Researcher: How does this 68-residue minibinder sit on its target, a bacterial acylphosphatase?

Target sequence: MSTHVSHRDAWYAGNVQGVGFRAQVLGVARGYDVTGYVQNLADGRVYVHAEGDEGEVVAFIDQITRSLDGHIRGEEIKAFSGVRTCREFSIRR

Starting design: MEEYERFEILILRLKYEDVSEELERYLRRYLEAIREFAEKHRIVSVEVELDPEKKTLTLTIEGYRRAQ

Co-folded model of the target and the binder:
């Protein structure tokens, strides 16, 4: 049985902090079988780490982009395969 | 035996509607991200997409990362 799942690291820039972005990401995550977290960064970006089946992770990231389009000015996404590191999807500091 | 390599993708997307110091900062970050990716990967694909309706530029870079 493979222990590797799909991963996405995503960095969102724009009007993304102080606007309910993290809470909305958490809400979106409830519709997908993904683990990971969402976190505000000191440089003003929001970071999302997502893990799971590739179809679920791709769809989750796509939904974030669509739902938060009005706030997002730039995205940096890294896609890779690796072991699962989270047991749930959460907000981190 | 060949080195262990992982296939990875870097996607950079930018709304280019505004011309400003903020736009310059985003572009500088993206150039750094491309440089970092190129240092760690053997690049096999680079694609650029412009969506005029959303005024977005998307750069997609694919490569094989060296195992550590």
């Amino acid at each position: 049985m493979s222990t590797h799942v799909s991963h996405r690291d995503a960095w969102y820039a724009g009007n993304v902090q102080g606007v309910g972005f993290r809470a909305q990401v958490l809400g979106v995550a409830r519709g997908y079988d993904v683990t990971g977290y969402v976190q505000n960064l000191a440089d003003g970006r929001v970071y999302v780490h997502a893990e799971g089946d590739e179809g679920e992770v791709v769809a989750f990231i796509d939904q974030i982009t669509r739902s938060l389009d009005g706030h997002i000015r730039g995205e940096e996404i890294k896609a890779f395969s690796g072991v699962r590191t989270c047991r749930e999807f959460s907000i981190r500091r | 035996m060949e080195e262990y390599e992982r296939f990875e993708i870097l996607i950079l997307r930018l709304k280019y509607e505004d011309v400003s110091e903020e736009l310059e900062r985003y572009l500088r970050r993206y150039l750094e991200a491309i440089r970092e990716f190129a240092e760690k990967h053997r690049i096999v694909s680079v694609e650029v997409e412009l969506d005029p309706e959303k005024k977005t530029l998307t750069l997609t870079i694919e490569g094989y990362r060296r195992a550590q």

Modeller: Its first strand pairs with a target strand, with binder I9, I11, R13 and K15 forming backbone hydrogen bonds to target A79, I77, E75 and R73, respectively. The binder's first helix adds contacts through Y26, R29 and Y30. All structures and changes in binding here are computed, not measured.

Researcher: The first round is L12E. Binder L12 rests against target E76. Is affinity likely to rise or fall?

Modeller: It is predicted to fall sharply, so the starting design remains the current lead. No reliable bound arrangement emerges. Glutamate probably suffers beside the target's acidic E75 and E76, and it suits a strand less well.

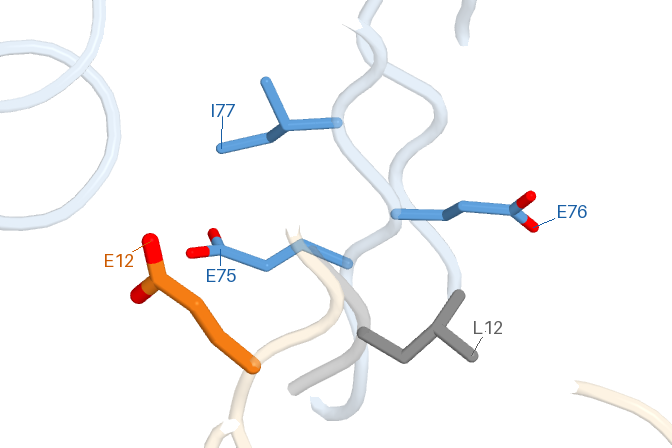
L12E beside target E75, E76 and I77, with the old side chain gray, the new one orange and target residues blue. Throughout, dashed lines are the polar contacts of just the one model drawn; the discussion ignores those that don't recur across predictions.

Researcher: Binder R29 forms a salt bridge with target E76 but lies near the positive target R45. Does R29E outperform the current lead?

Modeller: No, they are predicted to bind alike, and R29 stays. The glutamate finds no lasting contact, while binder R6 meets target F80. Losing an attraction and a repulsion together may even out.

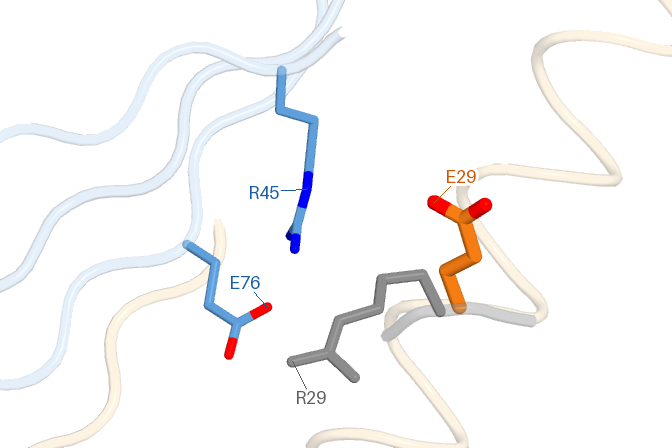
R29E with target R45 and E76.

Researcher: Binder R13 holds target E75 through backbone pairing, packing and a salt bridge. How does R13M alter recognition?

Modeller: Predicted recognition is about the same, so the mutation is set aside. Methionine keeps the pairing and packing, which suggests the salt bridge is dispensable.

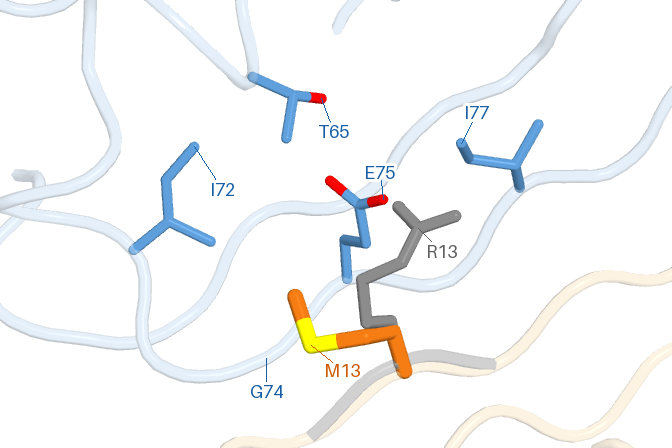
R13M among target T65, I72, G74, E75 and I77.

Researcher: Back to binder L12, which lies against target E76. Is L12I harmful or helpful to the complex?

Modeller: Helpful, by prediction, and this becomes the current lead. Isoleucine only grazes target E75. Binder L10 gains packing against target E76, and binder Y30 against target G74, while binder R29 loses its salt bridge. Isoleucine branches next to the backbone and favors strands, so it may steady the pairing segment.

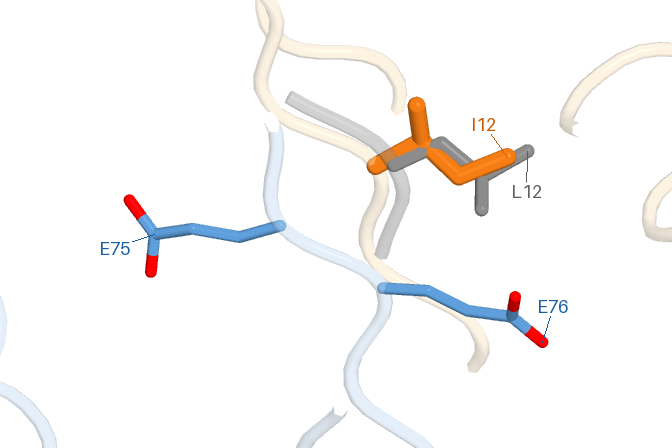
L12I with target E75 and E76.

Researcher: Is I12Y, replacing that light touch on target E75, harmful or helpful?

Modeller: Very harmful in the prediction, so I12 stays. Tyrosine presses against target E76 and the binder shifts. Binder E22 loses a salt bridge to target R73, and binder Y26 loses its packing with target A13 and hydrogen bond to target G14. Tyrosine also suits strands, so its bulk is the likelier problem.

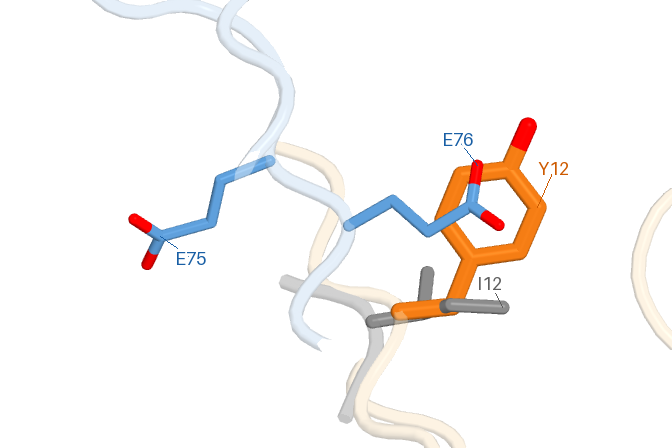
I12Y beside target E75 and E76.

Researcher: Binder L14 just brushes target R73 and G74. Does L14E make the binder stick better?

Modeller: No, modelled binding stays roughly where it was, and L14 is kept. Glutamate brushes the same residues. Binder E22 and Y26 lose the same contacts as in the previous round, so those losses alone probably don't explain the tyrosine result.

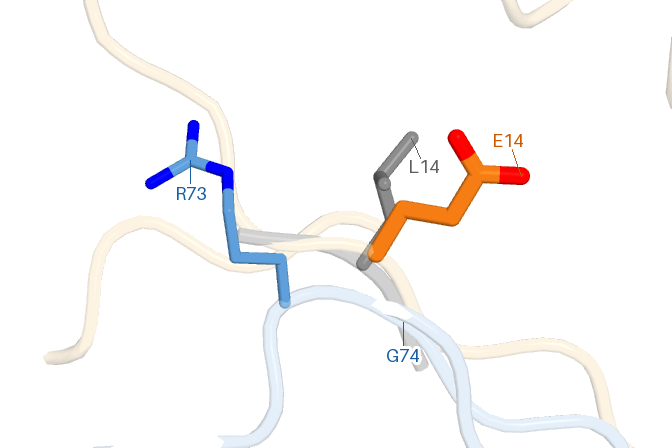
L14E with target R73 and G74.

Researcher: Binder V19 sits in a loop without a persistent target contact. Is V19P likely to gain or lose affinity?

Modeller: It is predicted to gain, and joins I12 in the current lead. Proline makes no lasting contact either, and binder Y26 loses its hydrogen bond to target G14, so contacts don't explain the gain. Proline restricts the backbone and may hold the loop between strand and helix in a useful shape.

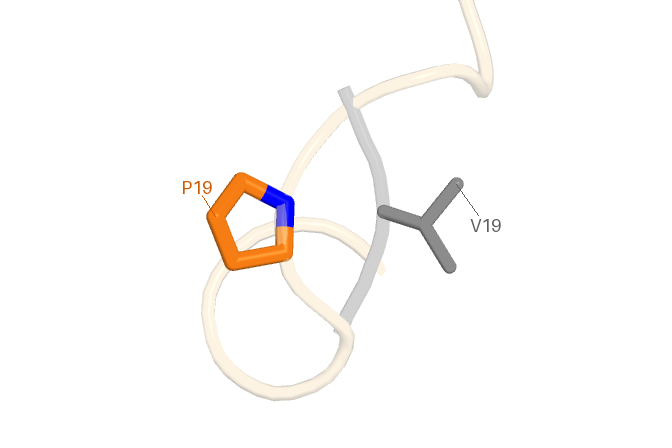
V19P, with no target residue near enough to draw.

Researcher: Binder R65, on the third strand, has no regular partner on the target. Does R65K outperform the current lead?

Modeller: No, computed binding is similar, and R65 remains. Lysine also stays clear of the target and preserves the charge, which probably leaves little changed.

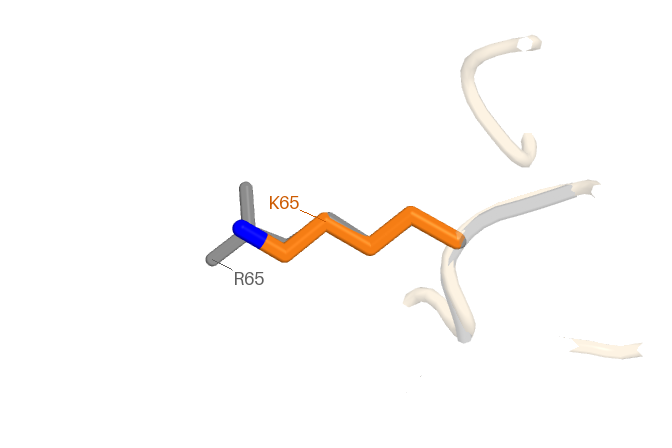
R65K, with no target residue within drawing range.

Researcher: Binder E17 is a loop residue with no stable hold on the target. How does E17D alter recognition?

Modeller: Recognition is predicted to be essentially unchanged, so E17 stays. Aspartate forms a salt bridge with target R73, but the positive charge of binder K15 now lies near that arginine too, possibly offsetting the attraction.

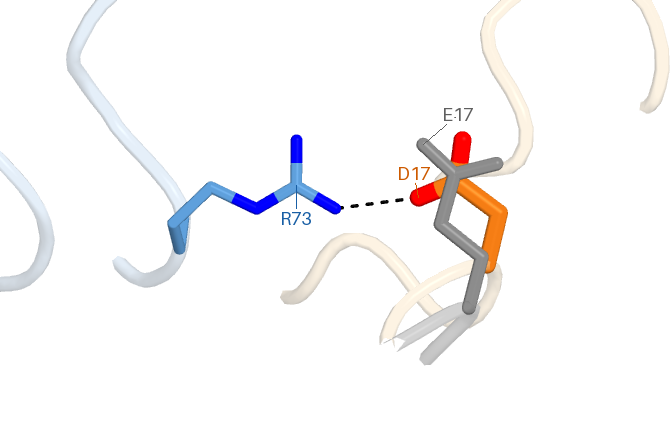
E17D with target R73.

Researcher: Binder K55, on the third strand, makes no sustained target contact. Is K55R harmful or helpful to the complex?

Modeller: Neither; it is modelled as roughly neutral and isn't carried forward. Arginine finds no partner either. Binder Y26 regains its hydrogen bond to the backbone of target G14, suggesting that this bond matters little.

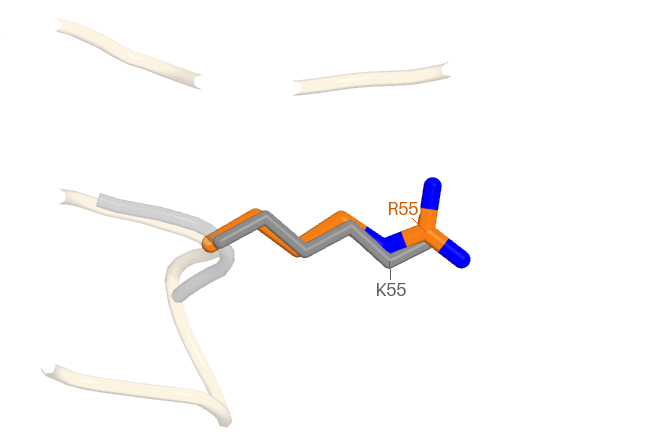
K55R, with no target residue close enough to show.

Researcher: On the helix, binder Y26 nestles against target A13 and R73. Is Y26T harmful or helpful?

Modeller: Harmful, according to the prediction, so Y26 stays. Threonine keeps no consistent contact. It is probably too short to replace a ring that can cover the alanine and lie along the arginine, and it is also less suited to a helix.

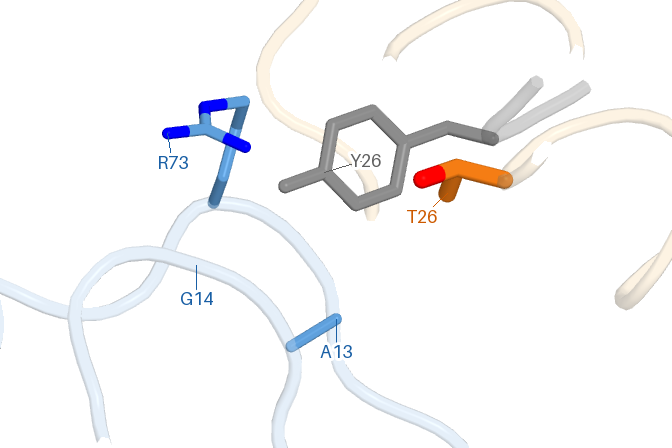
Y26T with target A13, G14 and R73.

Researcher: Binder Y30 leans on target G74 and hydrogen bonds to the backbone of target G74 and E75. Does Y30F make the binder stick better?

Modeller: No, expected binding holds about level, and Y30 is retained. Phenylalanine lacks the hydroxyl and has no lasting target contact. Binder Y26 also loses its packing, while binder R29 moves away from target R45. Less repulsion might compensate, but the contacts don't fully explain this tolerance.

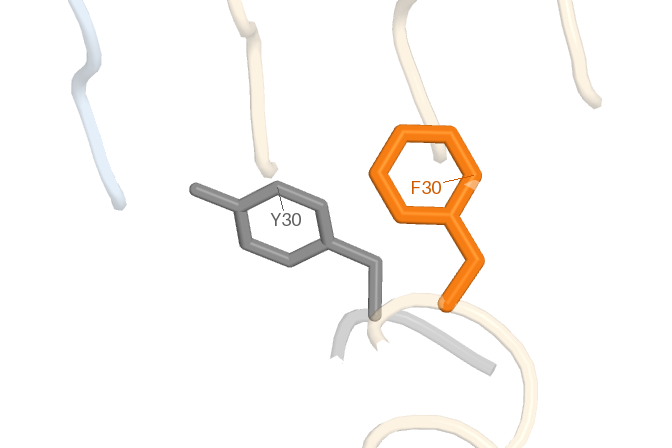
Y30F, with the old binder laid onto the new pose and no target residue near enough to draw.

Researcher: Binder F7 only skims target A79 and F80. Is F7L likely to gain or lose affinity?

Modeller: Likely neither; predicted affinity holds, and F7 stays. Leucine skims the same residues, although binder I9 loses its packing against target A79. The ring seems to contribute little here.

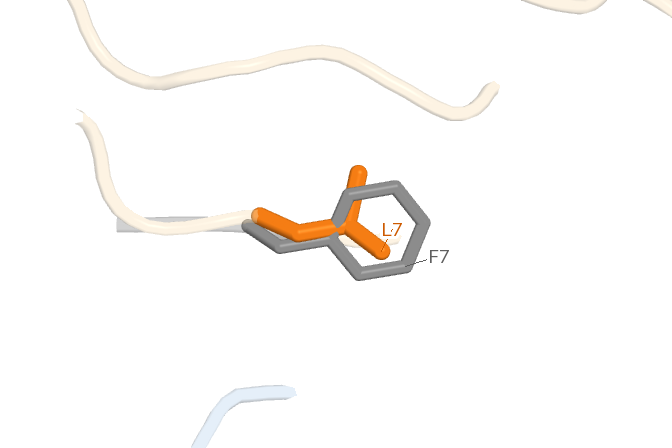
Close-up of F7L, with no target residue drawn.

Researcher: Binder R13 still has its backbone bond, packing and salt bridge with target E75. Does R13K outperform the current lead?

Modeller: No, they perform alike in the prediction, so R13 remains. Lysine keeps the backbone bond and packing without the salt bridge, and binder I9 loses its packing with target A79. As with methionine, a long, flexible side chain appears sufficient.

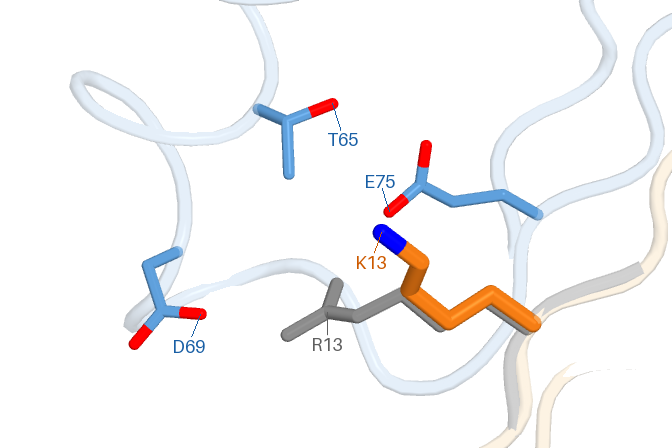
R13K with target T65, D69 and E75.

Researcher: Binder R6, in the loop before the first strand, lies against target F80. How does R6F alter recognition?

Modeller: Modelled recognition hardly changes, and R6 is kept. Phenylalanine makes only glancing contact with target H4, while binder R29 gains a salt bridge to target D43. These may be minor contacts traded at the edge of the site.

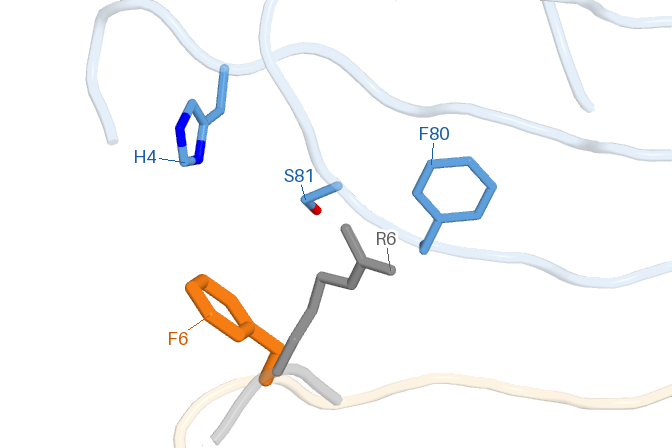
R6F with target H4, F80 and S81.

Researcher: Consider binder R13 again, paired and salt-bridged with target E75. Is R13N harmful or helpful to the complex?

Modeller: It is predicted to be severely harmful, and the current lead stands. The variant cannot be placed on the target with confidence. Lost charge is an unlikely cause, since methionine is tolerated. Asparagine is short, polar and a poor strand former, so it may undermine both packing and pairing.

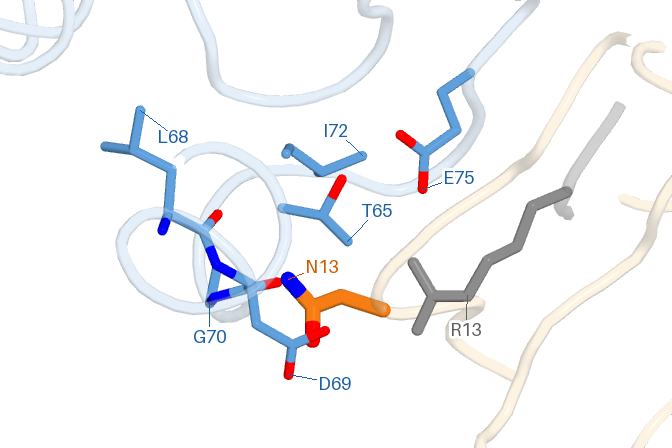
R13N laid onto the earlier design's pose, with target T65, L68, D69, G70, I72 and E75.

Researcher: Binder E8 rests on target F80. Is E8V harmful or helpful?

Modeller: Neither, as computed, so E8 stays. Valine sits against target K78 instead, while binder I9 and Y26 lose their packing. Its preference for strands may balance those losses. Y26's contacts can evidently lapse at little cost, so the Y26T result may partly reflect an effect on the helix.

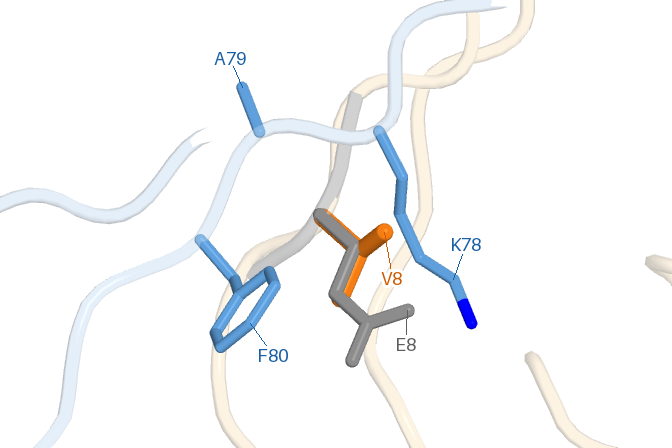
E8V with target K78, A79 and F80.

Researcher: Binder K15 forms a salt bridge with target D69, hydrogen bonds to the backbone of target D69 and I72, and pairs and packs with target R73. Does K15G make the binder stick better?

Modeller: No, predicted binding becomes far worse, so K15 stays. Glycine retains only the backbone bond to target R73. Binder Y26 loses its packing too, and binder R29 leaves target R45. The lysine's amino group probably anchors this end of the strand among the target's oxygens, and glycine's flexibility may add to the damage.

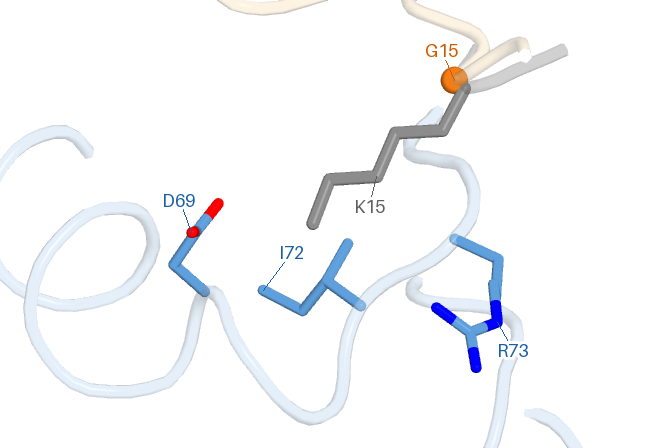
K15G with target D69, I72 and R73.

Researcher: Which design comes out best overall?

Modeller: The one carrying L12I and V19P. Its predicted binding is far better than that of the starting design, and its interface is modelled with confidence.

Final design: MEEYERFEILIIRLKYEDPSEELERYLRRYLEAIREFAEKHRIVSVEVELDPEKKTLTLTIEGYRRAQ

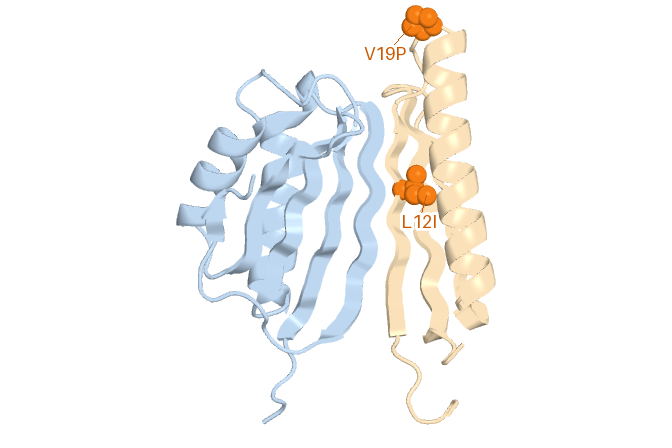
The whole final complex, with the target pale blue, the binder pale orange and the side chains changed by L12I and V19P as orange spheres.

Researcher: What does this target want from a binder?

Modeller: The predictions favor a strand that pairs with the target from R73 to A79 through binder positions 9, 11, 13 and 15. They favor lysine at 15, reaching target D69 and I72, and a long side chain at 13, charged or not. On the helix, tyrosine is preferred to threonine at 26, facing target A13 and R73, while the hydroxyl at 30 appears optional. Isoleucine at 12 and proline at 19 help with little or no direct contact, probably by shaping the binder itself.

They argue against glutamate or bulky tyrosine at binder position 12, asparagine at 13 and glycine at 15. Changing the salt bridges made by positions 13, 17 and 29 makes little predicted difference.